Side-chain recognition between a minibinder and a MoaD/ThiS family protein

The target was a MoaD/ThiS family protein from Thermodesulfobacteriota.

Target sequence: MNVQIMCREHQFPPGTKFRAVVELIRQRLAEEPMIKAIKAKTGQDHIVFVLNGRIIREPAYDQTELQEGDDIRWVHPYFGG

Starting binder sequence: SEEKIIKKLIRLLRITKKYAPKGLKLVKKVVKKEFGLKLAISLINYFLNNPKVQRRVAKQFIGSDSENEIEIAIEVMKRGFKILLVFLKDQ

Co-folded model of the target and the binder:
């Protein structure tokens, strides 16, 4: 099953929940100095996730199954559009 | 007036966006110089407690009438201001 993450195609097994994307992106961003600083001060990374043009949040990460053609985007929480 | 508060919030957002890539310590330094910590904290709290202000600031800052884009911008700004507030209050 193919989804797009920031306009790049990515494959996941059928039945995969959105949480898998959250963990992938968090792992990719974990070493950014700004993300490290934010986590150290606030206890979380504050990354915004967008699924098909709409914000997705807890607890929906574990309740939302990825669909063929999903458009997934993420935004840093420091005013970058 | 609320219009003046919105103008200051827009300026605060522009400063944060410009300097955030260089680090939040620099953002704090610039914000302290431009506003003072007391005013900056007050502006951020006003924004965080006022959904109407959030919408007006977001719409003006991004220059779009798209409801989805406005909703995303509001969330990003709320998270960014919550983070900035923590750094501004840090010793």
């Amino acid at each position: 099953m193919n989804v797009q993450i920031m306009c790049r195609e990515h494959q996941f097994p059928p039945g995969t929940k959105f949480r898998a994307v959250v963990e992938l992106i968090r792992q990719r961003l974990a070493e950014e100095p700004m993300i490290k600083a934010i986590k150290a001060k606030t206890g979380q990374d504050h990354i915004v996730f967008v699924l098909n043009g709409r914000i997705i949040r807890e607890p929906a990460y574990d309740q939302t199954e990825l669909q063929e053609g999903d458009d997934i985007r993420w935004v840093h929480p420091y005013f970058g559009g | 007036s609320e219009e003046k508060i919105i103008k200051k919030l827009i300026r605060l957002l522009r400063i944060t966006k410009k300097y955030a890539p260089k680090g939040l310590k620099l953002v704090k330094k610039v914000v302290k110089k431009e506003f003072g910590l007391k005013l900056a904290i007050s502006l951020i709290n006003y924004f965080l407690n006022n959904p109407k202000v959030q919408r007006r600031v977001a719409k003006q800052f991004i220059g779009s009438d798209s409801e989805n884009e406005i909703e995303i911008a509001i969330e990003v700004m709320k998270r960014g201001f919550k983070i900035l507030l923590v750094f501004l209050k840090d010793q």

All structures and binding outcomes described here were predicted by computation, and none was measured in an assay.

The first variant carried N68->W and I72->K in the binder's fifth helix, and was predicted to come out about level with the starting design, which served as the reference. I72 had rested against target V50 and I55, whereas lysine kept only I55, and W68 merely grazed target G53. Binder R79 lost its hydrogen bonds to the target backbone, while binder L24 reached target I38. The contacts did not explain why the losses cost so little. Neither edit was kept.

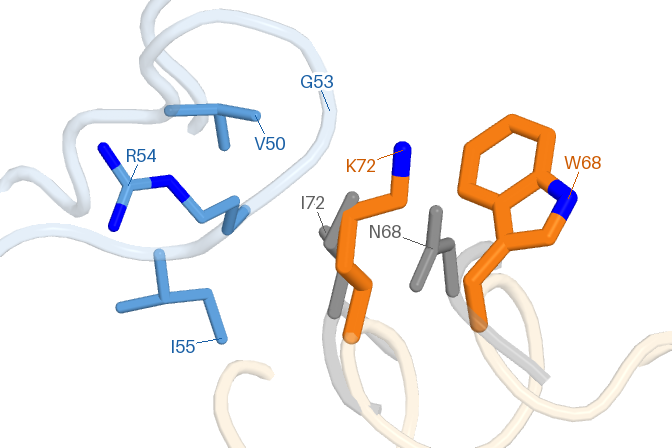
Binder I72->K and N68->W, with old side chains in gray, new ones in orange, and target V50, G53, R54 and I55 in blue. These views use one predicted model apiece and draw its polar contacts as dashes; some don't hold up in repeat predictions, and the text doesn't count them.

The variant with E71->H and F81->W looked, in the prediction, like a far worse binder than the reference. Binder E71 had formed a salt bridge with target R54, but histidine only brushed target I55. Position 81 made no lasting contact with either side chain. Losing the charge pair was the likelier cause, although the bulkier tryptophan might have disturbed the binder itself. Both edits were dropped.

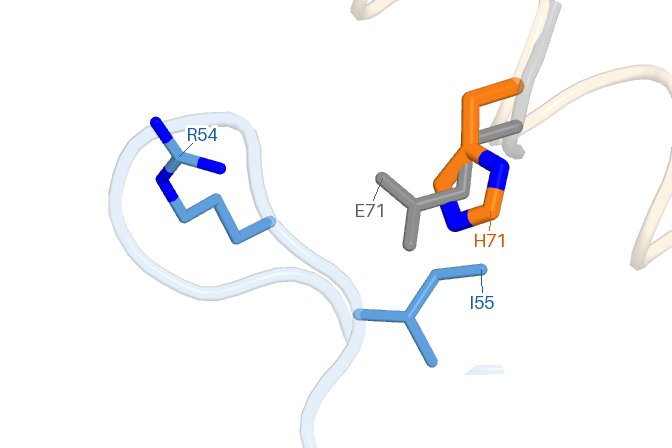
Binder E71->H, shown with target R54 and I55.

For the variant with A20->S and F81->K, binding was expected to be far weaker than the reference's. In the binder's first helix, A20 had touched target Y78, while serine lay against target M34. Binder G80 also lost its backbone hydrogen bond to target P77. K81 stayed clear of the target, but a charge in place of an aromatic ring could have unsettled the fold, so either edit might have contributed. The reference stood.

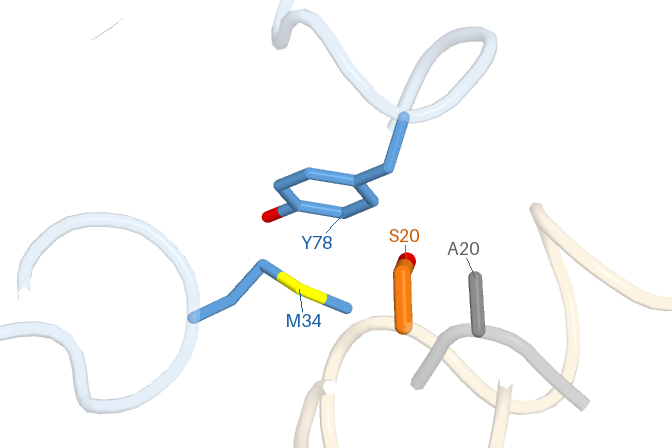
Binder A20->S beside target M34 and Y78.

I83->V and V86->W in the binder produced much looser predicted binding than the reference, and were discarded. I83, on the fifth helix, had nestled among target I38, H46 and P77, and the shorter valine no longer reached the proline. W86 met target K41 and T42 just as V86 had, while neighbouring binder F87 lost target A37. The pair plausibly left a gap at one site and crowded the next.

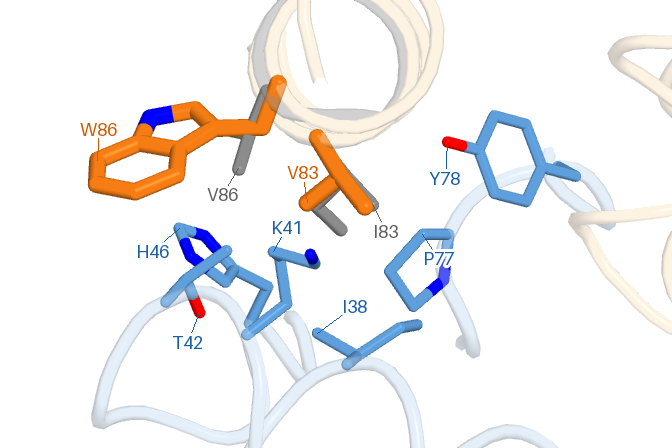
Binder I83->V and V86->W among target I38, K41, T42, H46, P77 and Y78.

With I83->N and F87->D, the modelled interaction lost a great deal of strength against the reference. Binder I83 and F87 had together covered A37, I38 and K41 on a target helix. The variant could not be placed reliably on the target, so its contacts were unknown. Asparagine and aspartate are costly to withdraw from water, which probably made them poor substitutes on this patch. Neither was retained.

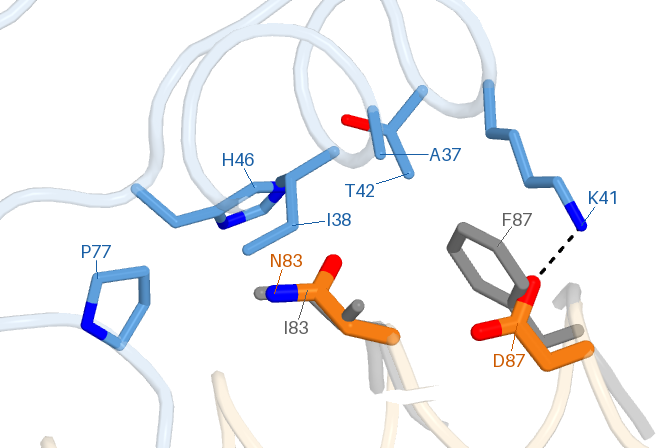
Binder I83->N and F87->D with target A37, I38, K41, T42, H46 and P77.

Adding R79->L and V86->S to the binder's fifth helix was predicted to make binding far weaker. Despite lying near the like charge of target R57, binder R79 had donated hydrogen bonds to the backbone of target H46 and I47. Leucine touched target H46 and P77 but could not supply those bonds. S86 lost target T42 and scarcely met K41, and binder G80 lost its backbone bond. Either edit could have been responsible, and both were set aside.

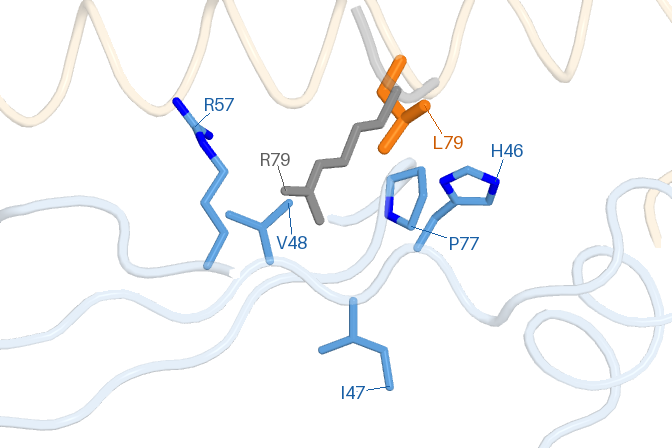
Binder R79->L near target H46, I47, V48, R57 and P77.

The variant combining T16->Y and R79->L was predicted to come out far behind the reference. On the binder's first helix, T16 had contacted target F79, whereas tyrosine leaned on target Y78. L79 again offered only nonpolar contact, and binder E75 again slipped off target V48. The repeated setback cast suspicion on the leucine, though it was never tried alone. The reference was unchanged.

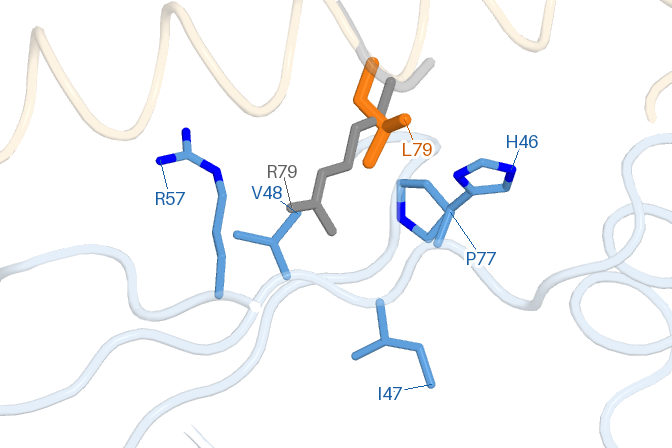
Binder R79->L, with target H46, I47, V48, R57 and P77 drawn.

The variant with V30->F and R56->K looked, by computation, like neither a better nor a worse binder than the reference. These positions, in the binder's second and fourth helices, had no persistent contact with the target before or after. The fold apparently accommodated both a larger hydrophobic group and an exchange of positive side chains. The edits were not carried forward.

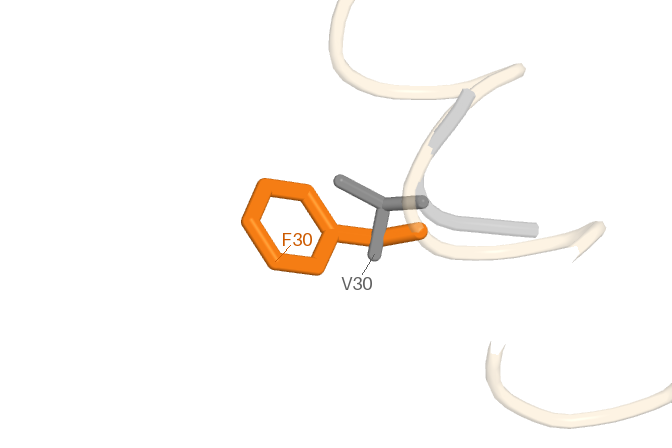
Binder V30->F, with no target residue near enough to draw.

For the variant with L24->N and D90->E, binding was expected to be weaker than the reference's. In the binder's second helix, N24 kept leucine's contact with target M34 and added a hydrogen bond to target Y78. In a binder loop, E90 preserved the salt bridge to target K41. However, binder G80 lost its bond to target P77, and binder E75 left target V48. The new hydrogen bond perhaps failed to repay those losses and the cost of burying an amide. Both edits were rejected.

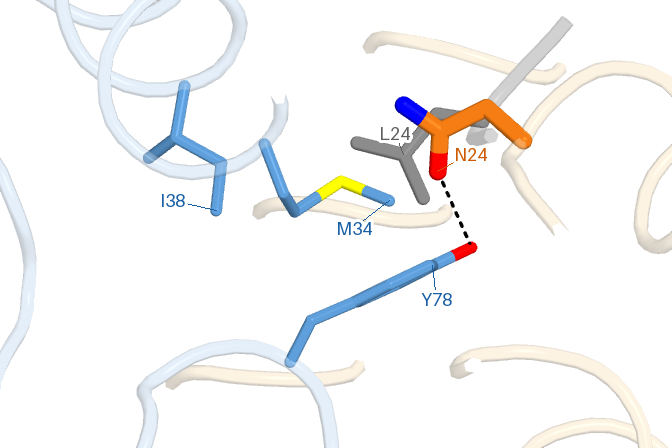
Binder L24->N beside target M34, I38 and Y78.

I72->E and E75->Q in the binder's fifth helix produced far looser computed binding than the reference, and neither was kept. I72 had covered target V50 and I55, while E75 had lain across target V48 and I55 and paired with target R57. No dependable bound arrangement emerged for the variant. It presumably suffered from placing a carboxylate on a nonpolar surface while removing one that had a positive partner. Lysine may have been tolerated earlier at position 72 because its longer hydrocarbon stem could still lie against target I55.

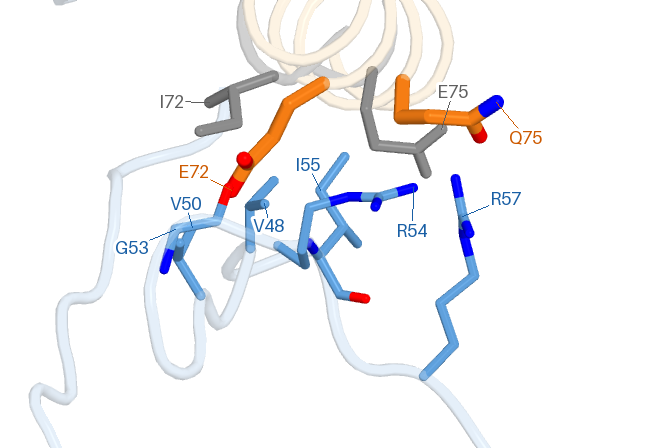
Binder I72->E and E75->Q, overlaid on the reference's pose, with target V48, V50, G53, R54, I55 and R57.

With A20->V and L24->F, the modelled interaction gained strength over the reference. Binder A20 had touched only target Y78, and binder L24 only target M34. Valine now spanned both, and phenylalanine reached both as well as target I38. Larger nonpolar groups seemed to fill this hydrophobic patch more fully, a reading consistent with the setbacks that accompanied serine and asparagine here. The share due to each edit was unresolved. Both were kept, and this variant became the reference.

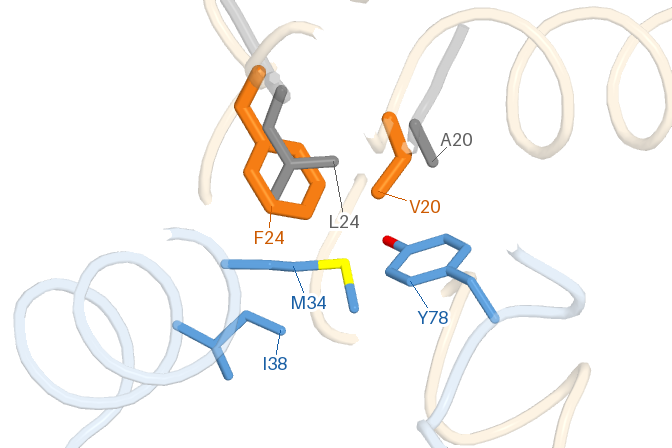
Binder A20->V and L24->F with target M34, I38 and Y78.

Adding L13->S and G80->M to this binder was predicted to make binding tighter. In the reference, G80 on the fifth helix had hydrogen-bonded through its backbone to target P77 and Y78. Methionine kept only the bond to Y78 but laid its side chain against both rings. Binder R79 gained a hydrogen bond to target H46 and binder F87 reached target I38, although some contacts with target V48 and F79 lapsed. Position 13 had no steady partner before or after, so methionine was the more plausible, though unproven, source of the gain. Both edits passed into the new reference.

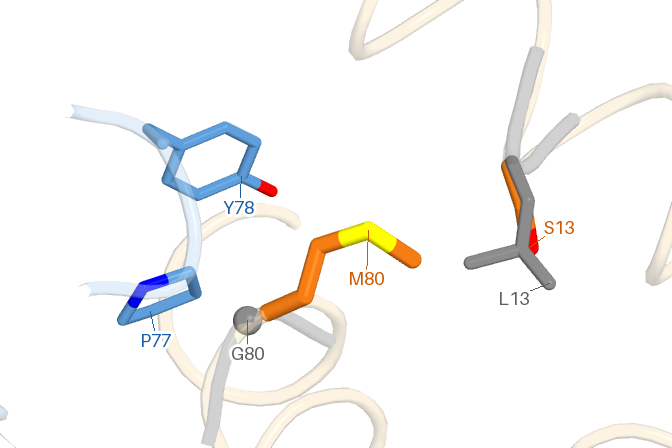
Binder G80->M and L13->S with target P77 and Y78.

The variant with T16->M and K22->R, both in the binder's first helix, was predicted to come out behind this reference. Binder T16 by now rested on target Y78, and methionine did the same. Neither lysine nor arginine at position 22 engaged the target. The contacts left the decline unexplained, and the edits were dropped.

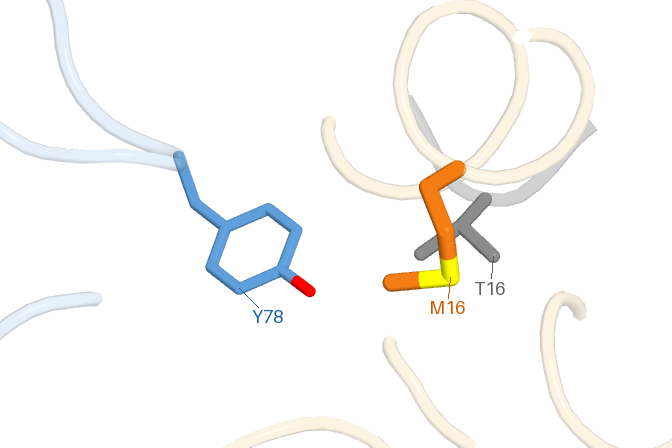
Binder T16->M beside target Y78.

The variant with L9->I and T16->M looked, as modelled, like a worse binder than the reference. Position 9 of the first helix stayed out of the interface, and M16 again met target Y78. Binder F24 picked up target M34, a contact it lacked in the current reference, while binder F87 lost target I38. That exchange offered no clear explanation, but the shared methionine became a suspect. The reference stood.

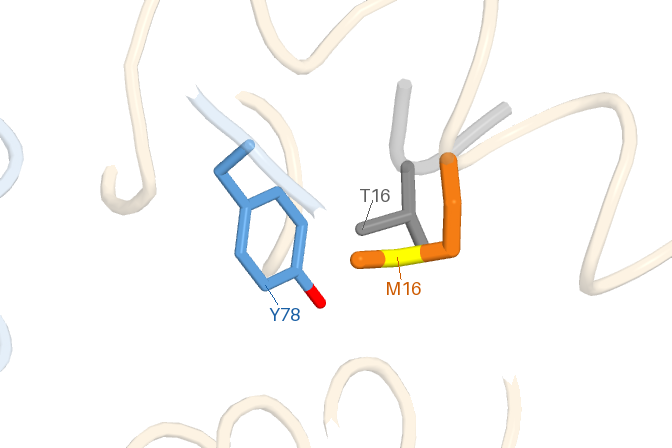
Binder T16->M, with target Y78 drawn.

For the variant with T16->M and V86->A, binding was expected to be weaker than the reference's. M16 still touched target Y78. Binder V86 had spanned target K41 and T42, but alanine reached only K41, much as serine had fallen short before. The smaller side chain may have given up useful coverage, though its effect could not be separated from the methionine's. Neither edit was kept.

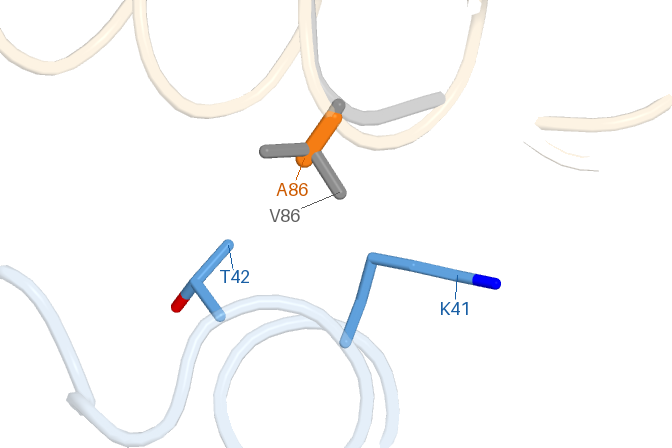
Binder V86->A next to target K41 and T42.

T16->M and R79->E in the binder produced looser predicted binding than the reference. Like arginine, E79 lay against target H46 and hydrogen-bonded to it. M16, however, held no steady contact, binder V20 lost target M34, and binder F24 lost target Y78. The setback was milder than those involving L79, perhaps because a hydrogen bond survived, but the references and partner edits differed. Both edits were discarded.

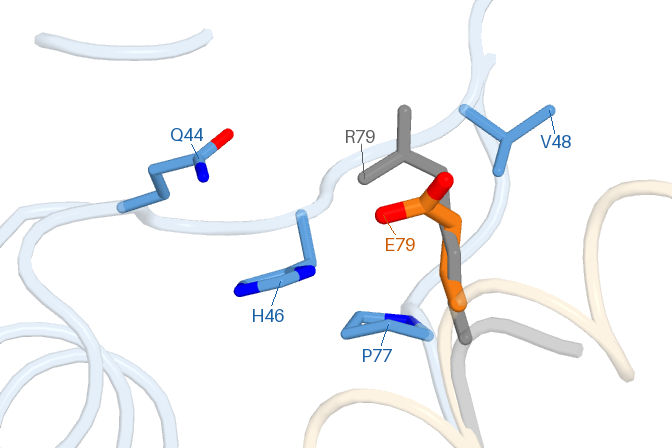
Binder R79->E among target Q44, H46, V48 and P77.

With K22->R and M77->I, the modelled interaction roughly kept the strength of the reference. Neither binder position made sustained contact with the target, even though position 77 lay on the fifth helix. The apparent harmlessness of R22 here suggested that T16->M had caused the loss when those two were paired. The reference was left as it was.

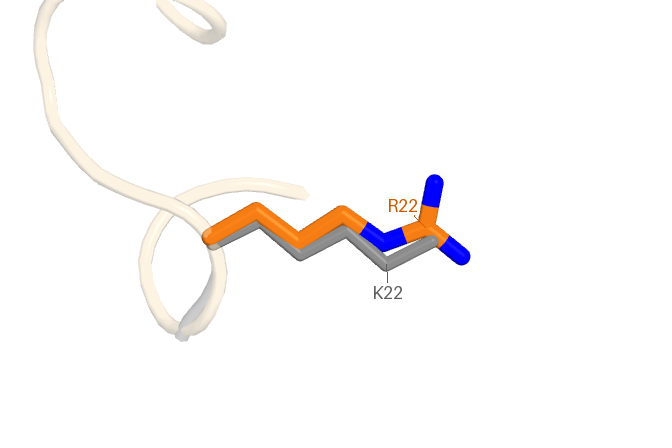
Binder K22->R, with no target residue close enough to show.

Adding V76->F and I83->T to the binder's fifth helix was predicted to make binding far weaker. F76 met the same target residues as valine, V75 and P77. T83 kept target I38 and Y78 but lost H46, and binder R79 lost its hydrogen bond to that histidine. New contacts from binder E2, I6 and S13 suggested that the binder had shifted, possibly wedged by the larger ring or less well anchored by threonine. Neither edit was retained.

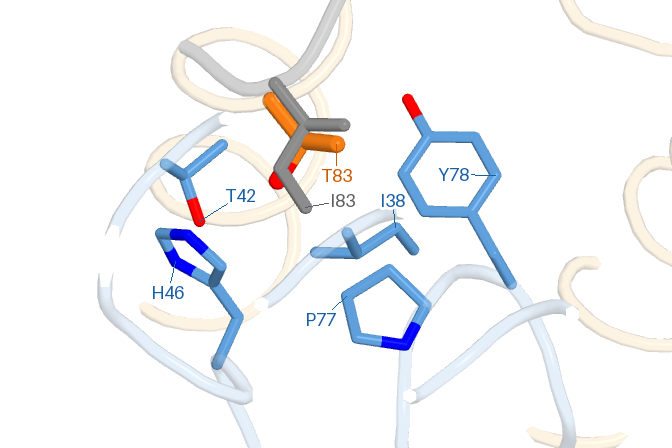
Binder I83->T with target I38, T42, H46, P77 and Y78.

The best design overall carried L13->S, A20->V, L24->F and G80->M. It was predicted to bind far better than the starting design, and its interface was modelled with confidence.

Final binder sequence: SEEKIIKKLIRLSRITKKYVPKGFKLVKKVVKKEFGLKLAISLINYFLNNPKVQRRVAKQFIGSDSENEIEIAIEVMKRMFKILLVFLKDQ

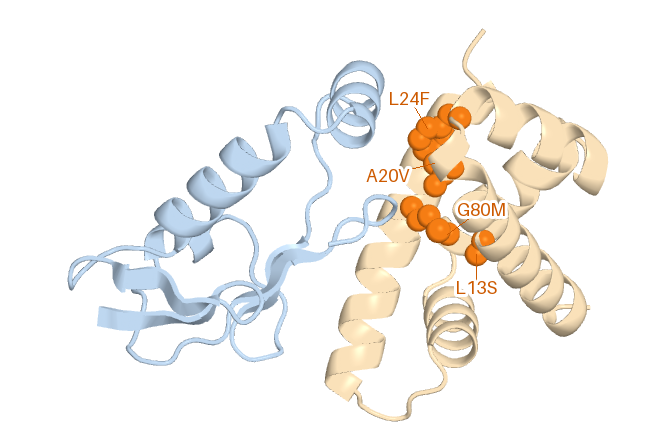
The whole final complex, with the target in pale blue, the binder in pale orange, and the side chains changed from the start as orange spheres.

Against this target, the predictions favored generous nonpolar coverage of target M34, I38, P77 and Y78, supplied by valine, phenylalanine and methionine at binder positions 20, 24 and 80. Along the fifth helix, they favored keeping the hydrophobic I72, V76, I83, V86 and F87. Every variant that replaced I83 with a smaller or more polar residue fared far worse, though each carried a second edit.

Around this core, the favored design paired the acidic binder residues E71, E75 and D90 with target R54, R57 and K41, respectively. It also kept binder R79 to hydrogen-bond with target H46, and the compact binder T16 beside target Y78.

With the caution that edits always came in pairs, the predictions argued against polar side chains at binder positions 20, 24, 83 and 87, loss of the negative charge at 71 or 75, an acid at 72, leucine at 79, and methionine or tyrosine at 16. They also discouraged enlarging binder V76, resizing V86, or replacing F81, even though F81 made no steady target contact. Added bulk was favored where it reached uncovered hydrophobic surface and left the salt bridges in place.